Designing a nanobody against a bacterial YheU family protein

The target is a small bacterial protein of the YheU family, and the sequence used may be a single domain of it.

Target sequence: MDSIEIPVERMDRDTLNRVIEEFVSREGTDYGEIDYTLQEKVTQVRQQLESGLAVLIFDRETSTCNILPKN

The binder, a nanobody, starts as: QVQLVESGGGPVEAGGSLRLSCAASGRGVGDASLAWFRQAPGKEREFLSVLPLIIEYISIADSVKGRFTMSRDPAKITVYLQMNGLKPEDTAVYYCAAILIRLGVSLLDYRNYDDWGQGTQVTVSS

Backbone model:
């Protein structure tokens, strides 16, 4: 796979927030105990990206961007 | 809601060069990736080049690699397509297009683009 990890710490903050909001809005993920608000889900994803538990990946072949879990 | 205006098209002799410009404006322009496409009569719109919003990696179609180069004015939301070694088969309407950043969507596919300019005609004579 011809992919580049995008360093989220270098992204414009508002752009990153909008990307995360769109990601969260399309994901039907249950967090088990409680339905989280949009802002709570956004905060959780941002923290995962900042900690390296998730990564923002750009595929150079397809010019497609995704958020993926880091193994 | 991104507004796009192409310019720089026109007639040119084979082997010549043209530089196309696309001025982008409007609400949402700061969140958009910008791309060049072209459409020859009777054909689908063909991807040429894209500058993704979130990474400085320009994708360019194999069919024009080495002859066409995309660039951006860092001070403005203006992108350029430098076209060298022009051939009669490059005759087409050239479009600038914008897509708001979205995950899981290919920037190479014209069907994913939200906003389009009116196009500028490039005509390459023998």
């Amino acid at each position: 796979m011809d992919s580049i990890e995008i360093p989220v710490e270098r992204m414009d903050r508002d752009t990153l927030n909008r990307v995360i909001e769109e990601f969260v809005s399309r994901e039907g993920t249950d967090y088990g105990e409680i339905d989280y608000t949009l802002q709570e889900k956004v905060t959780q994803v941002r923290q995962q990206l900042e900690s390296g538990l998730a990564v923002l990946i750009f595929d150079r072949e397809t010019s497609t961007c995704n958020i993926l879990p880091k193994n | 809601q991104v507004q796009l205006v192409e310019s720089g098209g026109g007639p040119v002799e084979a082997g010549g060069s043209l530089r196309l410009s696309c001025a982008a404006s409007g609400r949402g322009v700061g969140d958009a990736s910008l791309a060049w496409f072209r459409q020859a009569p009777g054909k689908e719109r063909e991807f040429l080049s894209v500058l993704p919003l979130i990474i400085e990696y320009i994708s360019i179609a194999d069919s024009v690699k080495g002859r066409f180069t995309m660039s951006r004015d860092p001070a403005k939301i203006t992108v350029y397509l430098q076209m060298n070694g022009l051939k009669p088969e490059d005759t087409a309407v050239y479009y600038c297009a914008a897509i708001l950043i979205r995950l899981g969507v290919s920037l190479l596919d014209y069907r994913n683009y939200d906003d389009w300019g009116q196009g500028t005609q490039v005509t390459v004579s023998s």

The site combines a helical stretch, including the target's R18, V19, E22, F23 and R26, with strands bearing I4, F58 and S63 to I67, and loop residues such as M11, D12 and R60. The binder approaches with D31 of CDR1, residues 52 to 59 of CDR2 and residues 101 to 108 of CDR3, numbered sequentially along the chain. Mutations always refer to the binder, and the current lead is at first the starting design. All structures and outcomes here are computed, and none has been checked by experiment.

Round 1. What does Y57N, in CDR2, do to the starting design?

Result: The calculation finds little difference, and the lead is unchanged. Tyrosine lies against the target's F58 and R60, while asparagine touches only F58. The binder's I54 picks up contacts with the target's V19 and L56, which may compensate. The aromatic ring appears dispensable.

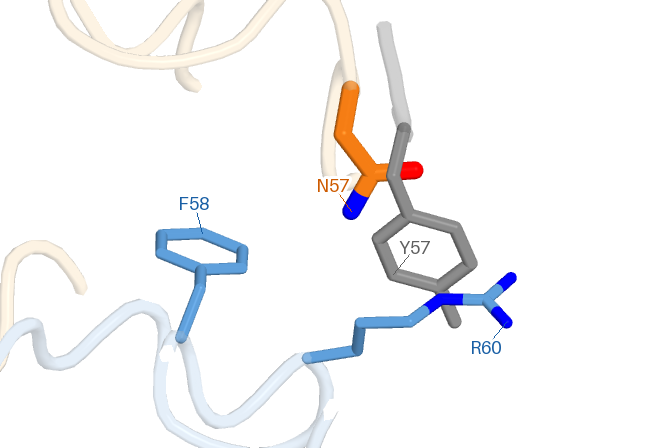
Y57N beside the target's F58 and R60, with the old side chain gray, the new one orange and target residues blue. Dashes in these pictures mark polar contacts in a single prediction; only those that persist from model to model count as bonds in the text.

Round 2. How does Y57D/R102S, spanning CDR2 and CDR3, compare?

Result: It is predicted to bind far more tightly and becomes the current lead. D57 leaves the target's F58, packs against I4 and forms a salt bridge with R60. S102 hydrogen-bonds to the target's E22, where arginine only packed, and the binder's D31 gains contacts with M11 and D12. Since neutral asparagine at 57 changed little, the new charge pair is a plausible contributor, but neither mutation can be credited alone.

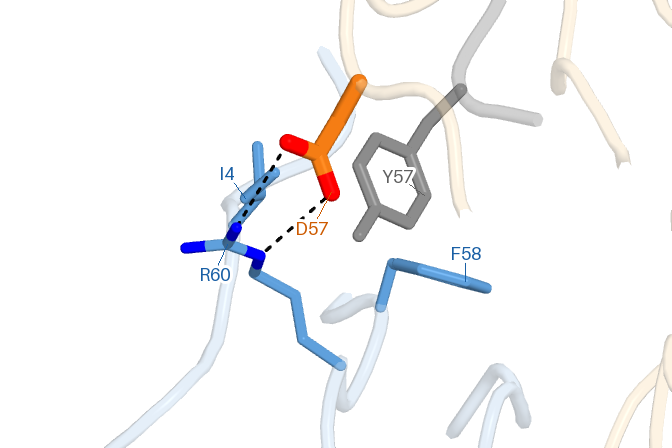
Y57D with the target's I4, F58 and R60.

Round 3. What follows from D57Y/S106N?

Result: The calculation strongly disfavors the pair. Tyrosine returns to the target's F58 and gives up the R60 salt bridge, while the binder's D31 shifts from M11 and D12 back to R18. In CDR3, N106 rests on the target's T62, which serine only grazed. This fits a useful role for D57, although N106 could share the blame.

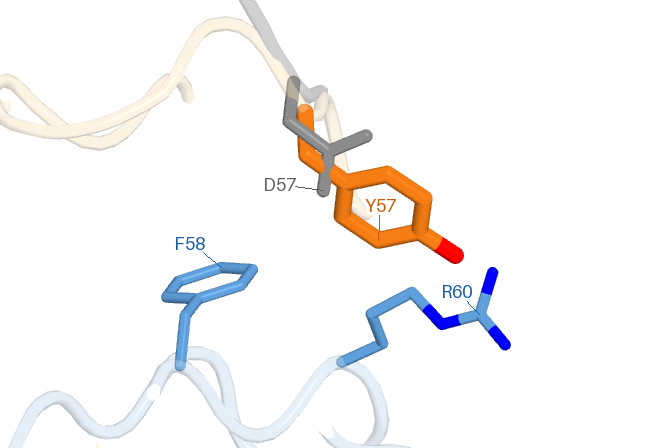
D57Y near the target's F58 and R60, with the old binder laid onto the new pose.

Round 4. What is the effect of V105A in CDR3?

Result: Predicted binding is essentially unchanged, and the lead keeps valine. Either side chain only brushes the target's S63 and T64, so trimming it presumably removes little that matters.

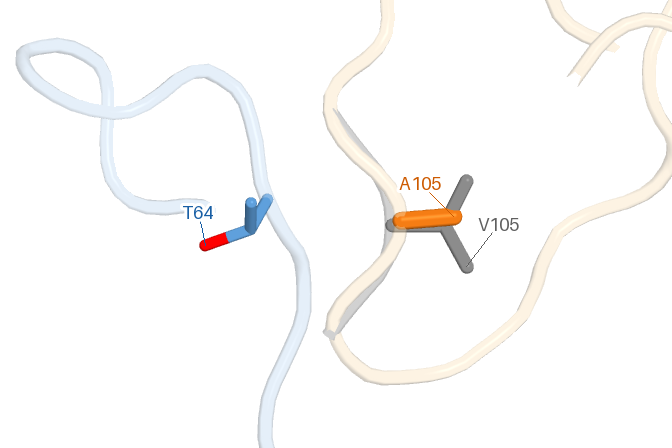
V105A next to the target's T64.

Round 5. How does the CDR3 pair S106P/L108R fare?

Result: Weaker binding is predicted. P106 gains packing against the target's T64, but R108 makes scant contact with S63, on which leucine rested. Lost packing or the backbone restriction imposed by proline could be responsible.

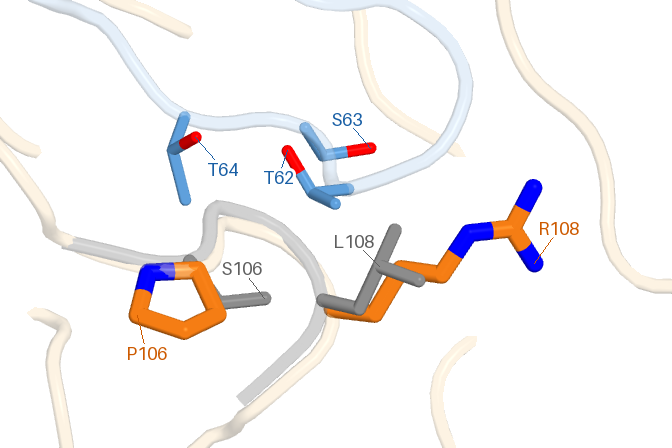
S106P/L108R alongside the target's T62, S63 and T64.

Round 6. What happens with L108S?

Result: This mutation is disfavored by the calculation. Leucine covers the target's S63, whereas the short serine has no lasting contact with the target. With only one residue changed, the outcome suggests that leucine's packing is worth having.

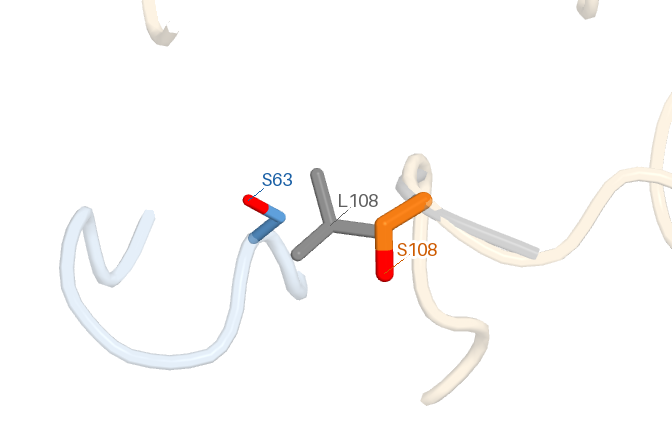
L108S and the target's S63.

Round 7. What comes of G104Y in CDR3?

Result: The variant is predicted to bind much more weakly. Tyrosine keeps glycine's backbone hydrogen bond to the target's C65 and adds packing on R26 and N66, but the binder's L107 loses its packing on S63. A bulky residue may distort a loop that relies on glycine's small size and flexibility.

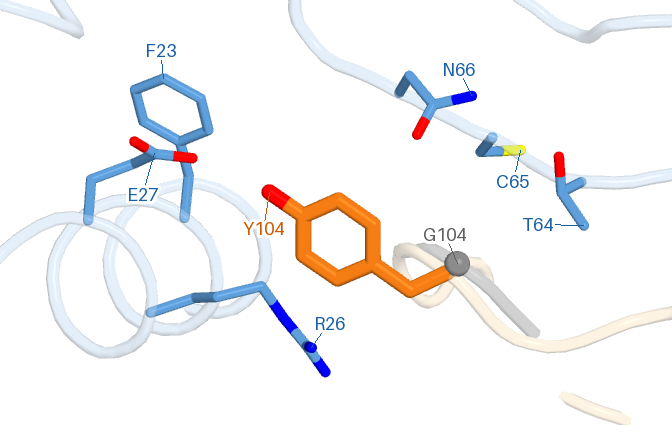
G104Y among the target's F23, R26, E27, T64, C65 and N66.

Round 8. How does L108N compare with the current lead?

Result: The calculation disfavors it. Asparagine trades leucine's packing on the target's S63 for a hydrogen bond, and contacts fade between the binder's D31 and the target's M11 and between D57 and R60. An exposed hydrogen bond competes with water, which may make it a poor replacement.

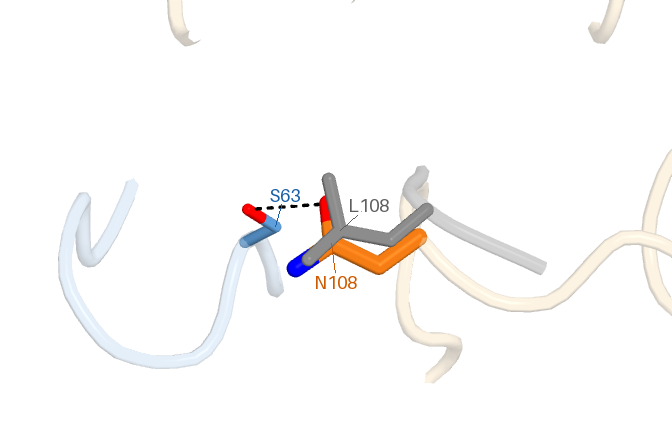
L108N facing the target's S63.

Round 9. What does S102D do?

Result: Predicted binding weakens sharply. Aspartate forms a salt bridge with the target's R26, but puts a negative charge beside E22, to which serine hydrogen-bonded. Backbone hydrogen bonds from the binder's I101 to R18 and from L103 to E22 also disappear. Repulsion probably unsettles this stretch of CDR3.

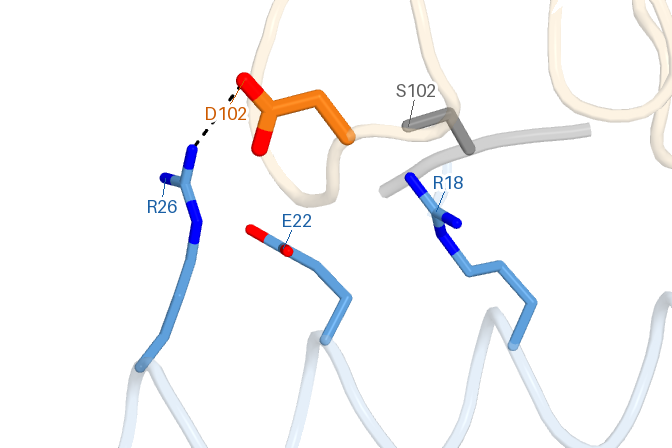
S102D with the target's R18, E22 and R26.

Round 10. What is the outcome of L103E in CDR3?

Result: It is predicted to bind more weakly. Leucine nestles between the target's helix and strand, touching V19, E22, F23, C65, N66 and I67. Glutamate gains a salt bridge to R26 and hydrogen bonds to N66 and the I67 backbone, but loses packing on E22, C65 and I67. Those bonds likely fail to repay the cost of burying a charge in a largely hydrophobic pocket.

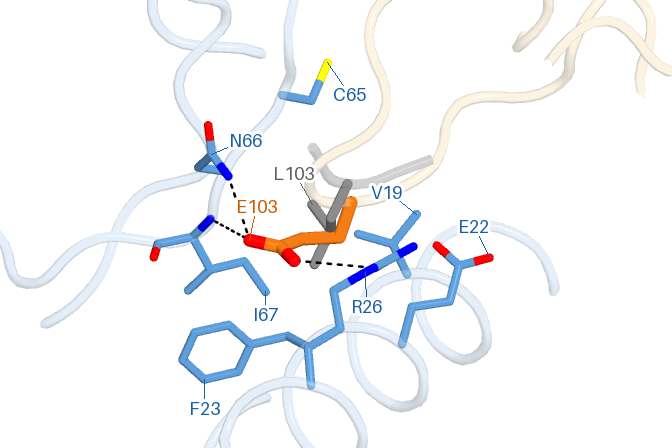
L103E amid the target's V19, E22, F23, R26, C65, N66 and I67.

Round 11. How does L100F/L108F, both in CDR3, turn out?

Result: The pair is heavily disfavored by the calculation. Residue 100 hardly reaches the target's R18 before or after, and residue 108 still lies on S63. The contacts do not explain the drop, and either ring could contribute.

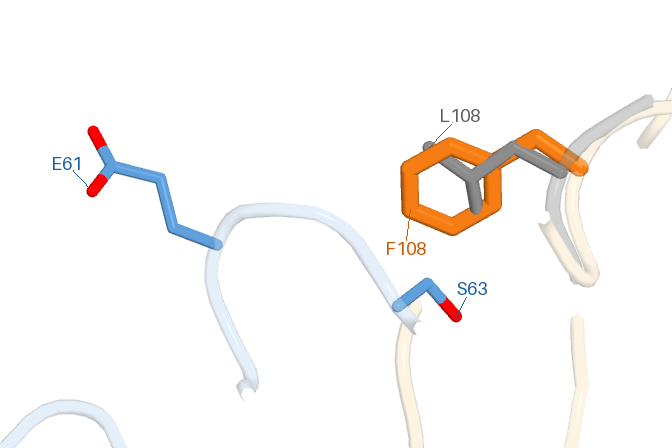
L108F near the target's E61 and S63.

Round 12. What does P52I, in CDR2, change?

Result: Tighter binding is predicted, and this variant becomes the current lead. Isoleucine packs on the target's F58, as proline did. Elsewhere, the binder's S102 loses its hydrogen bond to E22, and D57 and L107 lose packing on R60 and S63 respectively. The contacts alone do not account for the gain; a branched hydrophobic side chain may fit the ring better, or removing proline may relax the loop.

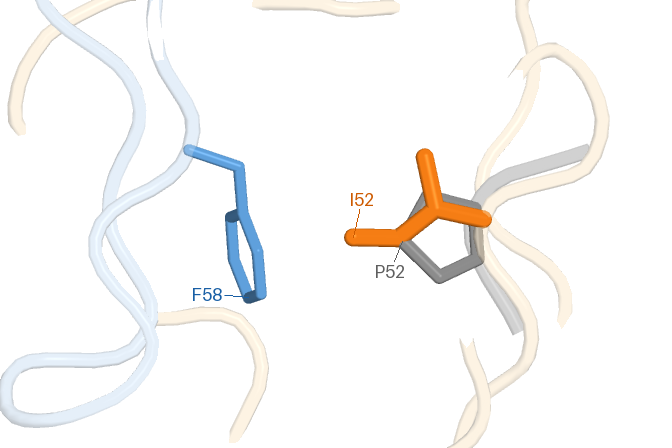
P52I against the target's F58.

Round 13. What is the effect of L108R/D114A in CDR3?

Result: The calculation disfavors this combination. R108 both packs on the target's S63 and hydrogen-bonds to it, and the binder's S102 regains its bond to E22. Residue 114 has no persistent target contact in either form. The cause is unclear, though the outcome agrees with earlier replacements of L108.

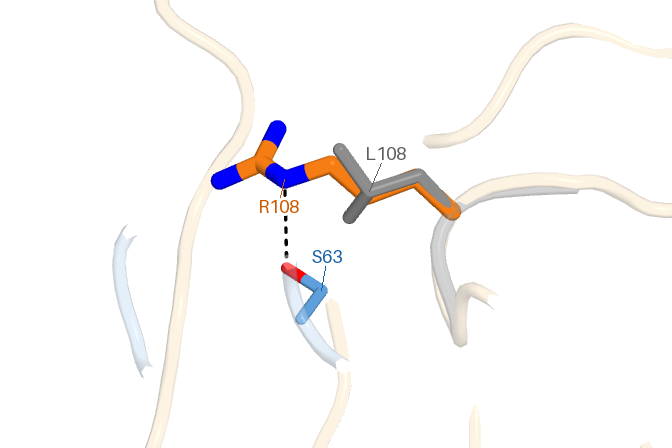
L108R beside the target's S63.

Round 14. How does L107F, in CDR3, fare?

Result: It is predicted to bind more weakly. Phenylalanine retains leucine's packing on the target's F58 and its backbone hydrogen bond with S63, and also reaches C65. No lost contact explains the decline, so the rigid ring may simply fit less comfortably.

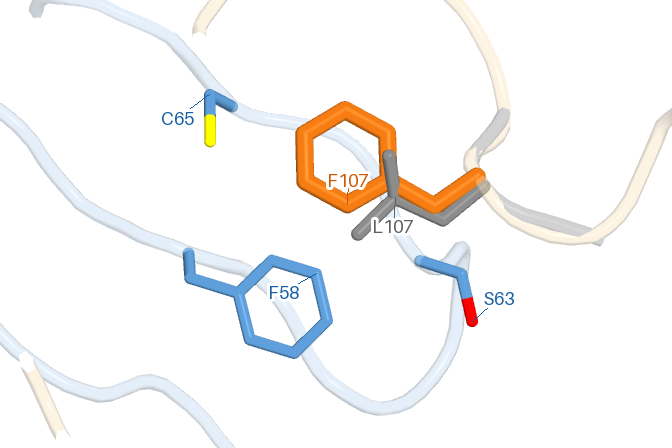
L107F with the target's F58, S63 and C65.

Round 15. What follows from D31K/S102R, in CDR1 and CDR3?

Result: Much weaker binding is predicted. Despite the like charge of the target's D12, D31 hydrogen-bonds to that residue's backbone and to T15. Lysine loses these bonds and packs on R10, M11 and D12. R102 forms a salt bridge with the target's E22, while the binder's L103 loses packing there. Both changes look sensible by charge alone, yet the lost local fit may matter more; their separate effects are unknown.

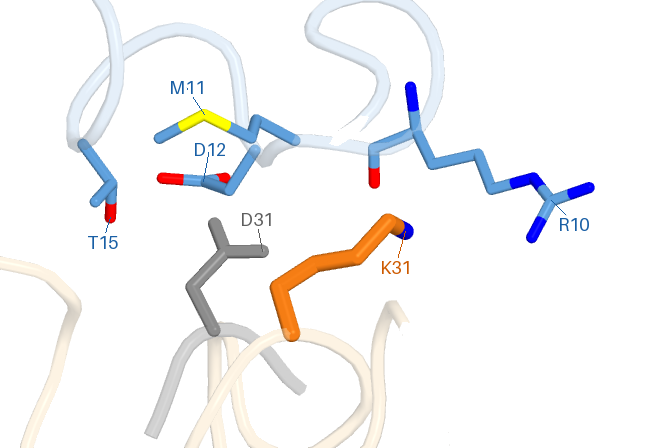
D31K near the target's R10, M11, D12 and T15.

Round 16. What does L108F do on its own?

Result: The mutation is disfavored by the calculation. Phenylalanine packs on the target's S63 just as leucine does, and the binder's D57 regains packing on R60, so the contacts offer no clear reason. Hydrophobicity alone seems insufficient here, and leucine's shape may matter.

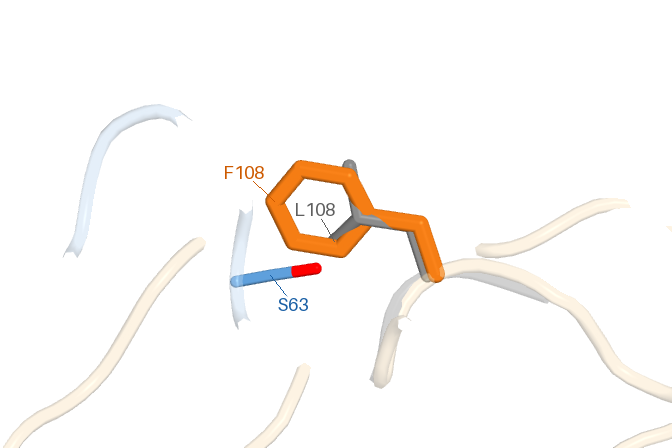
L108F against the target's S63.

The best design overall carries P52I/Y57D/R102S. It is predicted to bind far more tightly than the starting design, with a confidently modelled interface.

Final sequence: QVQLVESGGGPVEAGGSLRLSCAASGRGVGDASLAWFRQAPGKEREFLSVLILIIEDISIADSVKGRFTMSRDPAKITVYLQMNGLKPEDTAVYYCAAILISLGVSLLDYRNYDDWGQGTQVTVSS

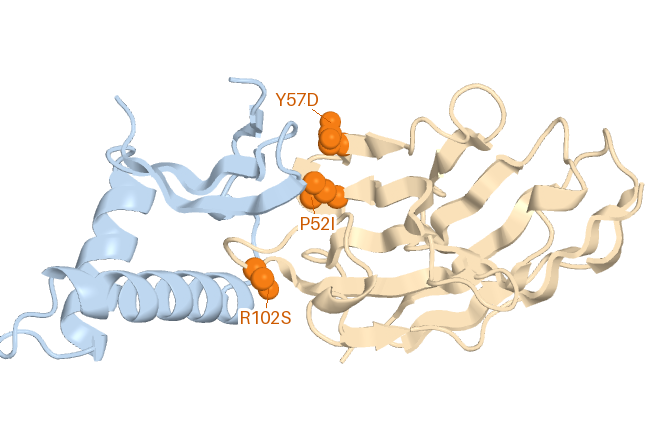
The final complex, with the target pale blue, the binder pale orange and side chains that differ from the start as orange spheres.

For this target, the predictions favor a binder built around aliphatic packing. Leucine at 103 fills the pocket near the target's V19, F23 and I67, isoleucine at 52 and leucine at 107 meet F58, and leucine at 108 covers S63. The binder's I54, I55 and I101, never varied, extend this surface across the target's I4, I6, M11 and V19. Glycine is preferred at 104, where it joins L107 in backbone hydrogen bonding to the target's strand, while 105 tolerates alanine.

Around that core, the calculation favors aspartate at 57 opposite the target's R60, aspartate at 31 near T15 and the D12 backbone, and small, neutral serine at 102, although much of that evidence comes from paired mutations. It argues against negative charge at 102 or 103, aromatic rings at 104, 107 or 108, and polar replacements for L108. An added salt bridge or hydrogen bond is no assurance of tighter predicted binding when the existing fit is disturbed.